# Substitutions in a nanobody against a bacteriophage protein

The target, a bacteriophage protein from Burkholderiaceae: MIRTLPQPFVDALAVLDASIDSRNESLLDVLASIVHPDMICSLFDVCALEAEAKRVALRCIDYALTSGLDAEQSAALFAVIEPKIAGRF

The starting nanobody: QVQLQESGGGLVQAGGSLRLSCAVSGSTSGINAYGWYRQAPGKQREFVASILSDDLTLYRDSVKGRFTISRDNAKNTVYLQMNSLKPEDTAVYYCNALTIEWEGVLTRDNYWGQGTQVTVSS

Folding the sequences together gives this model.
């Protein structure tokens, strides 16, 4: 069965795939903080995002706070972003 | 399946302009983003520009203000307008399509064209 992610998160994954610029790595922290209770995001690092990436980050946060993600959506997103987070360490 | 074919490359003097086109065919309804990447000899492929949903656009800093990505959905074509070209822009330019599908697992698939050569002489 095909499932869908909310559009802000689809856009966020596309931004991450497009960017080799370290300025957009904070988008990983935004996504991680949304889908994993132990992950945090610094607003100073979010402020450093390129303008379009920042707009996408804000839409992800708005969706998470107003609609919320279910457990399957959160797990699916974490599985995609976790290797990228791990690669930074 | 998605097929991509680039055109419009060539030789141009520094300061000149080119417009690249990417013809998109196949199953296009699932495409979440289009992009342009480039690769100079001996270097890694690098991001140039992307166009996302709602025509949100992203650019590599070195091309921002000089390059414009756009699309024409009626023609299934993606464009890269390249102005104020520099010798550093010399590369093979690749069109890319990104699909994001969730069938069992969430997957991201990239489709690539064959590339078109852009050469900027000094």

The site is mostly helical. The binder's CDR2 lies against target Asp11, Ala14, Val15 and Glu52, while CDR3 reaches from Asp17 to the target's N-terminal loop and the helix bearing Ala76 and Val80. Numbering is sequential along each chain, not by an antibody scheme.

Every structure and effect here is computed, and none is confirmed by experiment. Each candidate carries substitutions in the binder and is compared with the current lead, initially the starting nanobody.

## Isoleucine in place of Leu98

Q: Leu98, in CDR3, rests on target Ala14. Does isoleucine here diminish predicted binding?

A: Yes, greatly, and no reliable pose emerges. Branching next to the backbone may fit poorly against this helix.

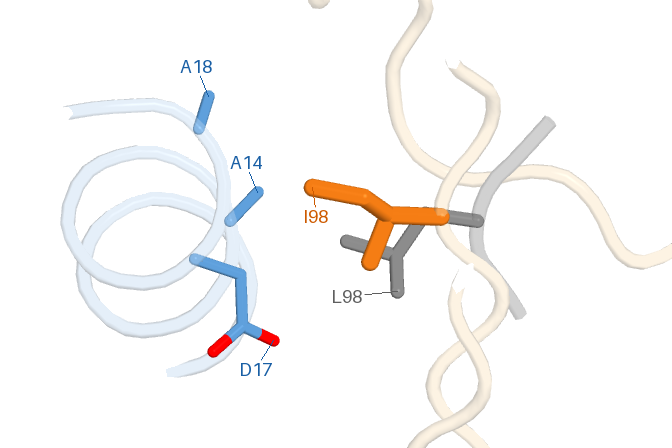
Isoleucine in place of Leu98 near target Ala14, Asp17 and Ala18, with the old side chain gray, the new orange and the target blue. The close-ups each come from a single predicted structure, whose polar contacts are dashed; the text follows the consensus of the predictions, so the two can differ.

## Lysine in place of Leu56

Q: Leu56, in CDR2, touches target Glu52. Can you say whether lysine raises predicted binding?

A: It doesn't; binding is about flat. Lysine touches Glu52 without forming a salt bridge. Binder Leu98 gains contact with target Asp17, while binder Ser53 loses its hydrogen bond to target Asp11.

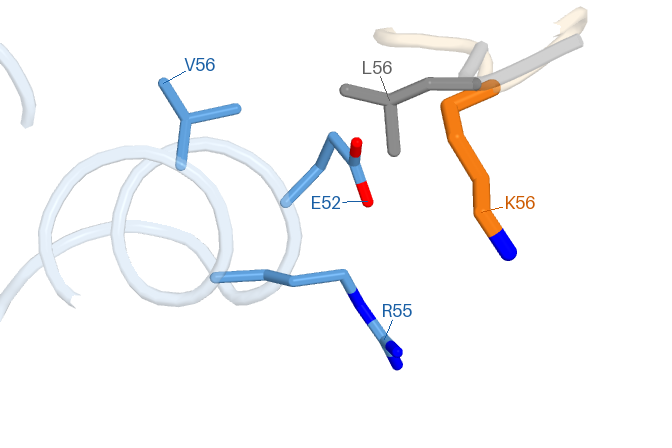
Lysine in place of Leu56, near target Glu52, Arg55 and Val56.

## Methionine in place of Trp102

Q: Trp102, in CDR3, contacts target Arg3, Thr4, Leu5, Glu72, Gln73 and Ala76, with a backbone hydrogen bond to Arg3. How does methionine affect predicted affinity?

A: There is no discernible effect. The hydrogen bond and the Thr4 and Leu5 contacts go, so the remaining packing may be enough.

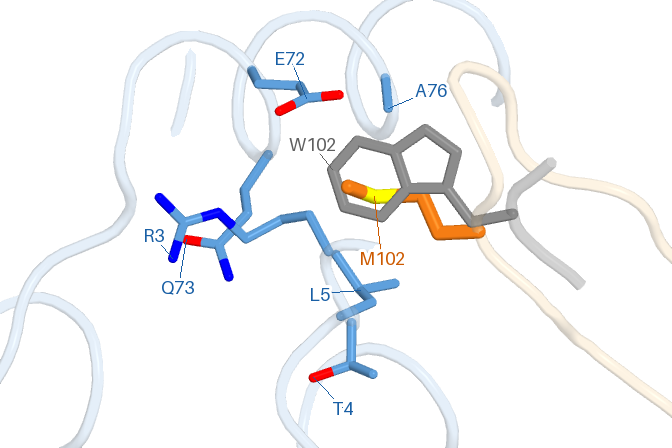
Methionine in place of Trp102, near target Arg3, Leu5, Gln73 and Ala76.

## Phenylalanine in place of Leu52

Q: Leu52, in CDR2, lies against target Asp11 and Ala14. With phenylalanine, is this predicted to be a worse binder than the current lead?

A: Yes, it is worse, and its pose is uncertain. The ring is probably too bulky so near the helix.

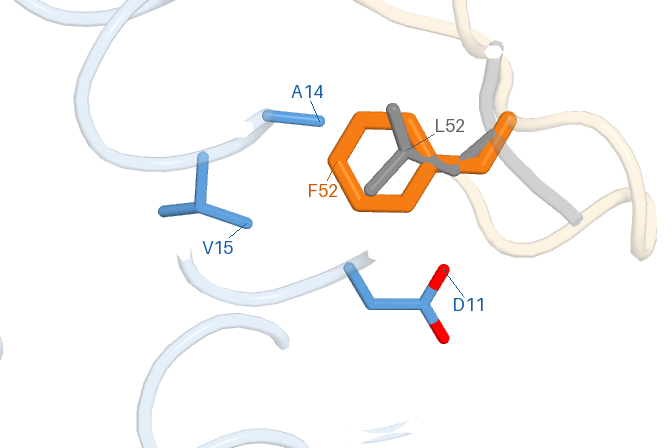
Phenylalanine in place of Leu52, near target Asp11, Ala14 and Val15.

## Tyrosine in place of Leu52, phenylalanine in place of Leu106

Q: Leu52 meets target Asp11 and Ala14; Leu106, in CDR3, meets target Leu5 and Val80. Do these two aromatic substitutions enhance predicted binding?

A: No, it is greatly diminished, with no dependable pose. Either ring could crowd the interface.

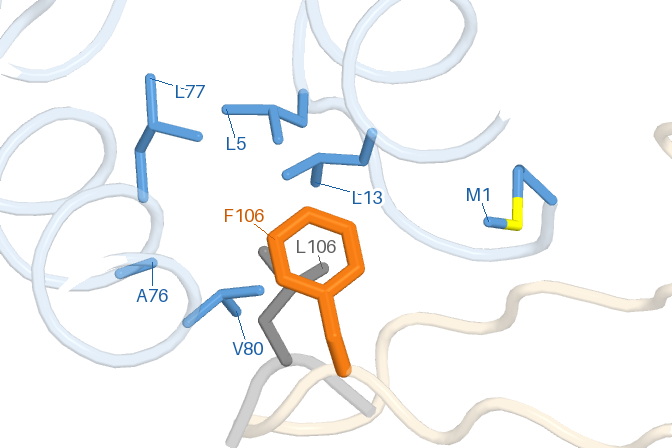
Phenylalanine in place of Leu106, near target Leu5, Leu77 and Val80.

## Lysine in place of Asn32, tyrosine in place of Leu106

Q: Asn32, in CDR1, touches target Val10, and Leu106 touches target Leu5 and Val80. What does this pair do to predicted binding?

A: It weakens binding sharply and leaves the pose unresolved. Both substitutions bring larger, polar-tipped side chains to nonpolar surfaces, so either could be responsible.

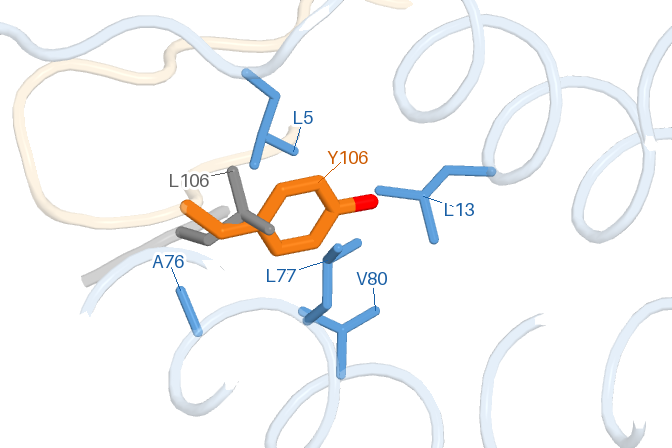
Tyrosine in place of Leu106, overlaid on the earlier design's pose, near target Leu5, Leu77 and Val80.

## Glycine in place of Ala33

Q: Ala33, in CDR1, only grazes target Ala14. Is predicted binding diminished with glycine?

A: Yes, and the model finds no convincing pose. Losing the methyl group may loosen the binder's backbone or local packing.

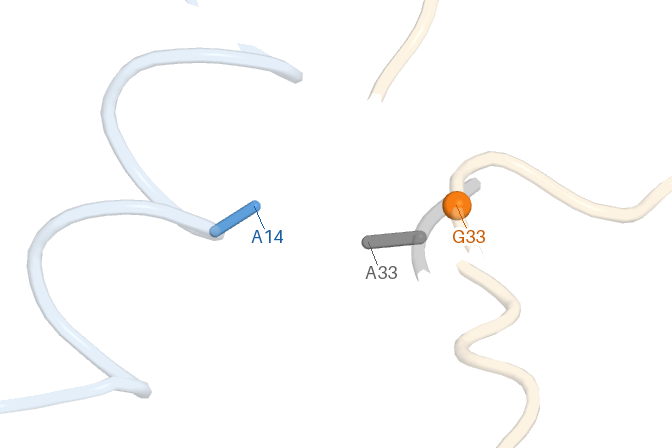
Glycine in place of Ala33, near target Ala14.

## Threonine in place of Leu58

Q: Leu58, in CDR2, sits against target Val15 and Glu52. Would you say threonine raises predicted binding?

A: It doesn't; it lowers it steeply, and placement becomes uncertain. A hydroxyl group probably suits Val15's nonpolar surface poorly.

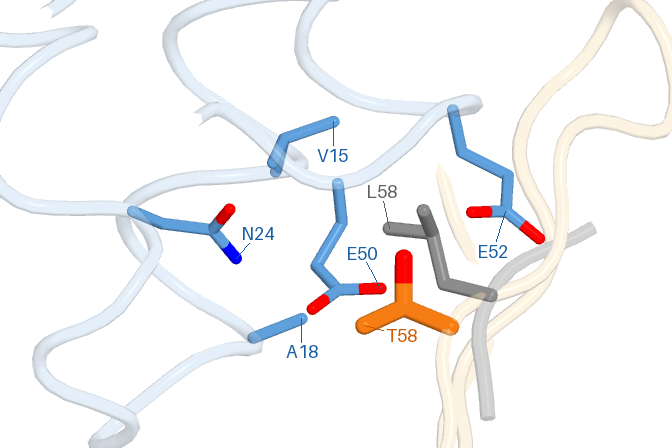
Threonine in place of Leu58, near target Val15, Ala18 and Glu52.

## Serines in place of Thr99 and Glu103

Q: In CDR3, Thr99 has no lasting target contact, while Glu103 leans on target Ile2. How do serines at both affect predicted affinity?

A: Affinity decreases, without a trustworthy pose. Lost Ile2 packing or a looser loop could explain it.

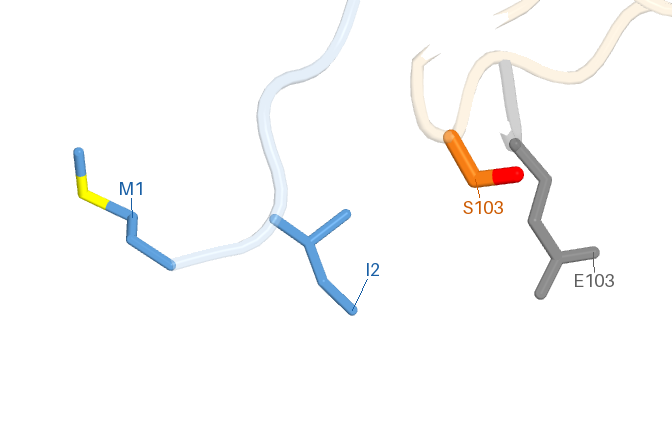
Serine in place of Glu103, near target Met1 and Ile2.

## Histidine in place of Asn110

Q: Asn110, in CDR3, makes no consistent target contact. Is the histidine candidate predicted to bind worse than the current lead?

A: No, it binds better and becomes the current lead. Histidine hydrogen-bonds to target Asp17, apparently reaching a carboxylate that asparagine does not.

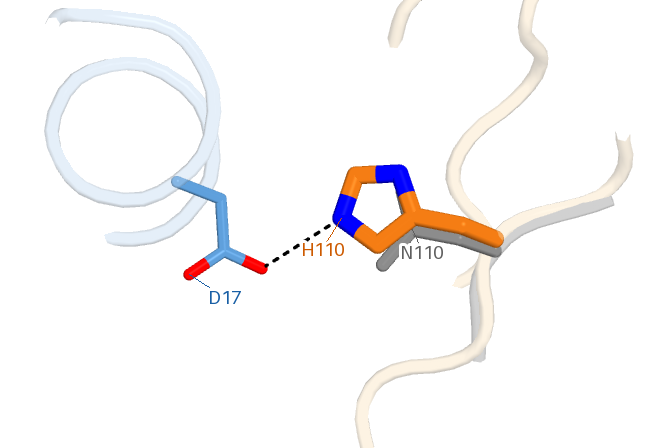
Histidine in place of Asn110, near target Asp17.

## Phenylalanine in place of Arg108

Q: Arg108, in CDR3, touches target Val80 and forms a salt bridge with Asp17, but lies near the target's positive Lys84. Does phenylalanine enhance predicted binding?

A: Yes, and it is carried forward. The ring contacts target Leu13, Asp17 and Val80. Binder Leu98 gains target Asp17, and binder Ile100 trades target Val10 for Ala14. Nonpolar packing and relief from repulsion probably outweigh the lost salt bridge.

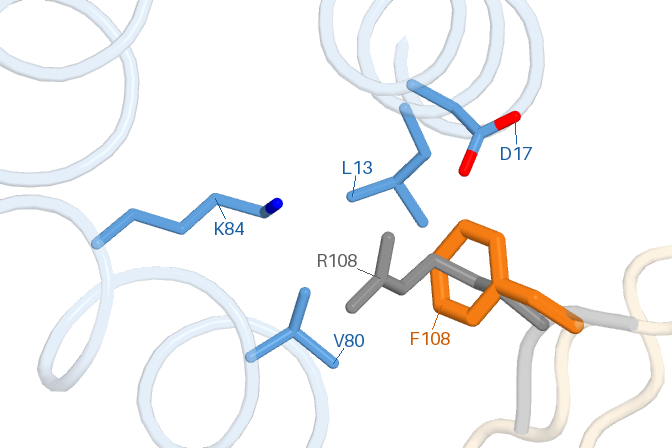
Phenylalanine in place of Arg108, near target Leu13, Asp17, Val80 and Lys84.

## Isoleucine in place of Leu98, alongside Phe108 and His110

Q: Leu98 now touches target Ala14 and Asp17. What does isoleucine do to predicted binding in this setting?

A: It weakens binding. Isoleucine loses Ala14 and only brushes Asp17, although binder Leu56 gains target Val56. Leucine's shape again appears to fit better.

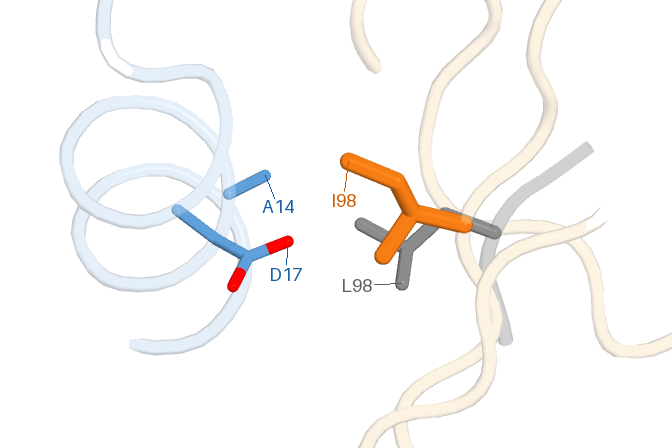
Isoleucine in place of Leu98, near target Ala14 and Asp17.

## Glycine in place of Ile100, proline in place of Glu103

Q: In CDR3, Ile100 covers target Leu13 and Ala14, and Glu103 touches target Ile2. Does this pair diminish predicted binding?

A: Yes, severely, with no reliable pose. Glycine removes a hydrophobic side chain and proline may distort the loop; their effects cannot be separated.

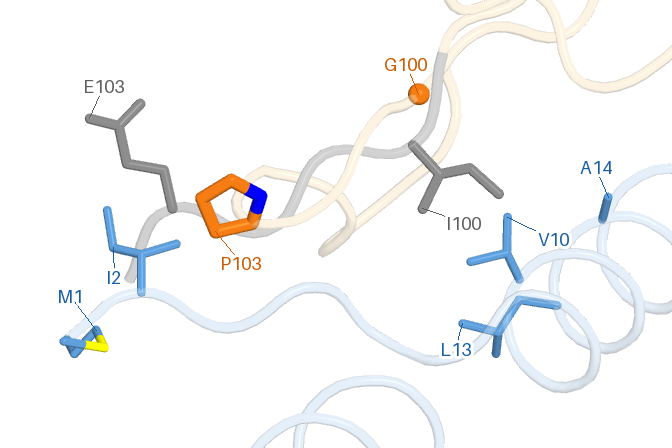
Glycine in place of Ile100 and proline in place of Glu103, near target Ile2, Leu13 and Ala14.

## Phenylalanine in place of Gly30, isoleucine in place of Leu52

Q: Gly30, in CDR1, has no stable target contact; Leu52 touches target Asp11 and Ala14. Can you say whether this pair raises predicted binding?

A: It does, and both join the current lead. Phe30 makes no stable contact, while Ile52 adds target Val15. Binder Leu56 gains target Asp11, Val15 and Val56, and binder Ser53 loses its hydrogen bond to target Gln7. Closer CDR2 packing is a plausible cause, but neither substitution is tested alone.

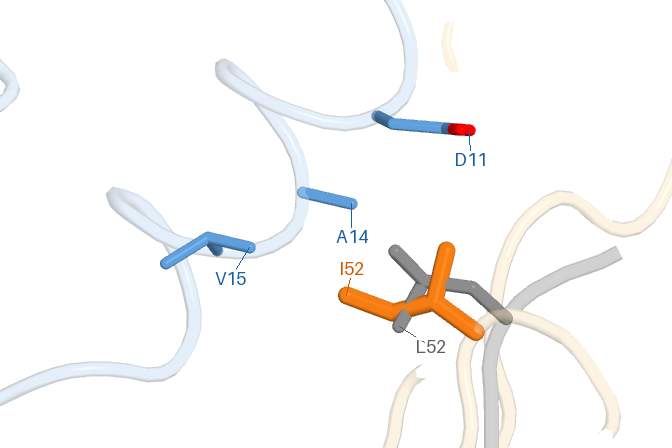
Isoleucine in place of Leu52, near target Asp11, Ala14 and Val15.

## Glutamate in place of Val105

Q: Val105, in CDR3, has no persistent target contact. How does glutamate affect predicted affinity?

A: Affinity is essentially unchanged. Glutamate also stays clear of the target, which probably explains the tolerance.

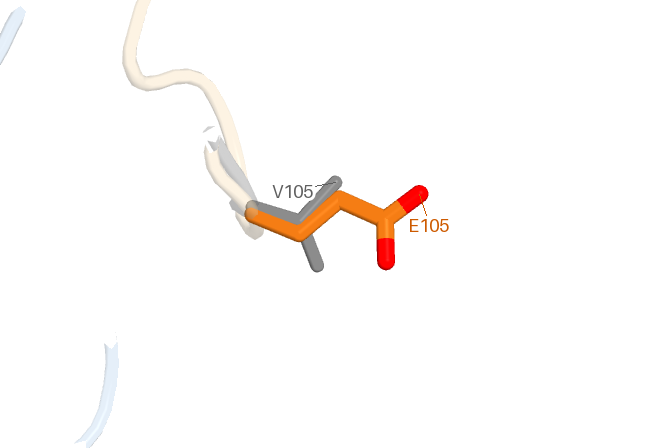
Glutamate in place of Val105, with no target residue close enough to draw.

## Valine in place of Ala33

Q: Ala33 lightly touches target Ala14. With valine, is this predicted to be a worse binder than the current lead?

A: Yes, it binds worse. Valine presses on Ala14, but binder Leu98 loses that contact. Given the glycine result, alanine seems the best-fitting size.

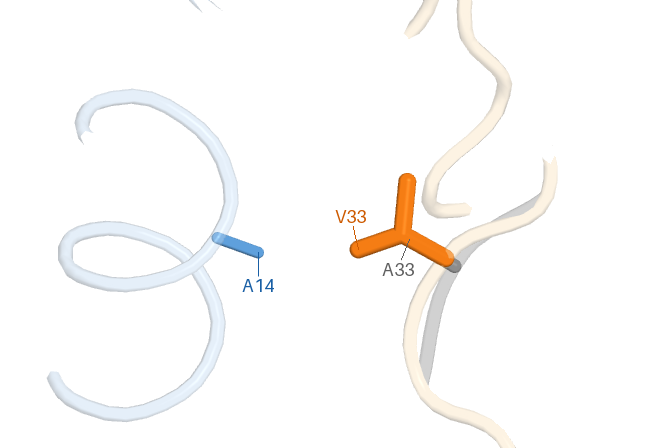
Valine in place of Ala33, near target Ala14.

## Alanine in place of Asn32

Q: Asn32 rests against target Val10. Is predicted binding enhanced with alanine?

A: Yes, and this candidate becomes the current lead. Alanine just skims target Val10 and Ala14, and binder Phe30 now reaches target Ile2. Binder Ile100 loses target Ala14, and binder Phe108 loses target Asp17. A smaller residue may let CDR1 settle, though the contacts alone do not explain the gain.

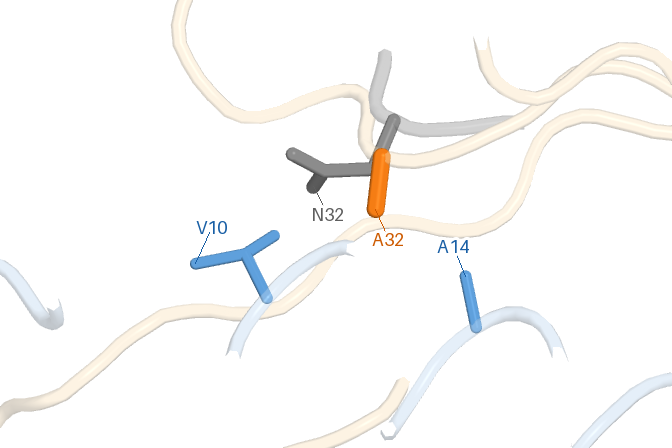
Alanine in place of Asn32, near target Val10 and Ala14.

## Tryptophan in place of Ala32

Q: Ala32 has only slight contact with target Val10 and Ala14. What does tryptophan do to predicted binding?

A: It weakens binding greatly. Tryptophan contacts target Gln7 and Val10 and hydrogen-bonds to Asp11, and binder Ile100 regains Val10. However, Ile100 loses target Leu13, binder Glu103 loses target Ile2, and binder Trp102 loses its backbone bond to target Arg3. The bulky ring seems to dislodge CDR3.

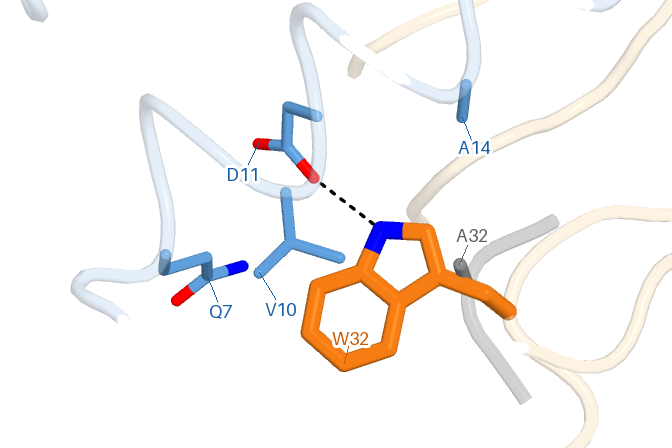
Tryptophan in place of Ala32, near target Gln7, Val10, Asp11 and Ala14.

## Valine in place of Leu58

Q: Leu58 contacts target Val15 and Glu52. Does valine diminish predicted binding?

A: No, binding is about the same, and leucine stays. Valine keeps only Val15. Since similarly sized threonine fares badly, albeit in an earlier design, nonpolar character probably matters more than length.

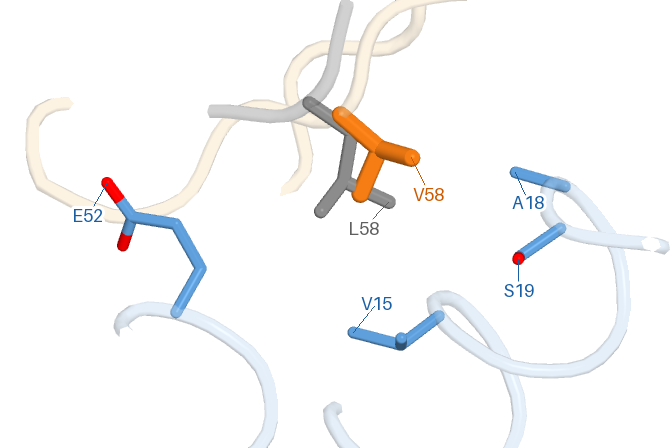
Valine in place of Leu58, near target Val15, Ala18 and Glu52.

## The final design

The best design overall is: QVQLQESGGGLVQAGGSLRLSCAVSGSTSFIAAYGWYRQAPGKQREFVASIISDDLTLYRDSVKGRFTISRDNAKNTVYLQMNSLKPEDTAVYYCNALTIEWEGVLTFDHYWGQGTQVTVSS

It carries Phe30, Ala32, Ile52, Phe108 and His110, has a confidently modelled interface, and is predicted to bind far better than the starting nanobody.

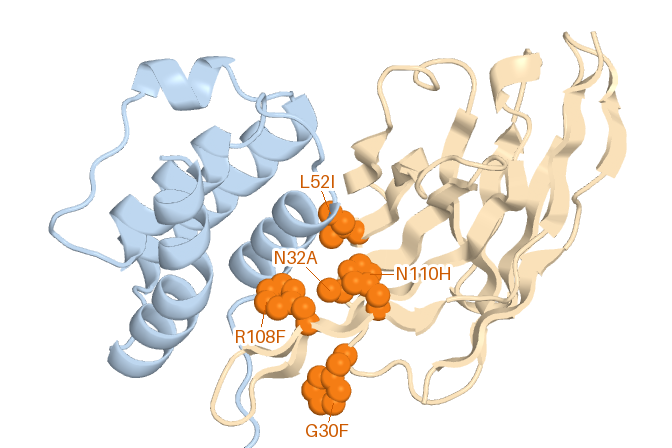
The final complex, with the target pale blue, the binder pale orange and the substituted side chains as orange spheres.

## What this target wants

The predictions favor nonpolar side chains fitted closely to the target helix running from Val10 to Ala18. On the binder, that means leucine at 98, isoleucine at 100, leucine or isoleucine at 52, leucine or valine at 58, and small alanines at 32 and 33. Phenylalanine at 108 spans target Leu13 and Val80, while histidine at 110 supplies a hydrogen bond to target Asp17. Binder Leu106 and Trp102 cover the surface around target Leu5 and Ala76, although methionine serves about as well at 102.

The predictions disfavor isoleucine at binder position 98, rings at 52, threonine at 58, bulk at 32, and either glycine or valine at 33. Rings at 106 and substitutions at 99, 100 and 103 fare poorly only as tested in pairs, so those warnings are less certain. Added charge at 56 or 105 brings no predicted benefit.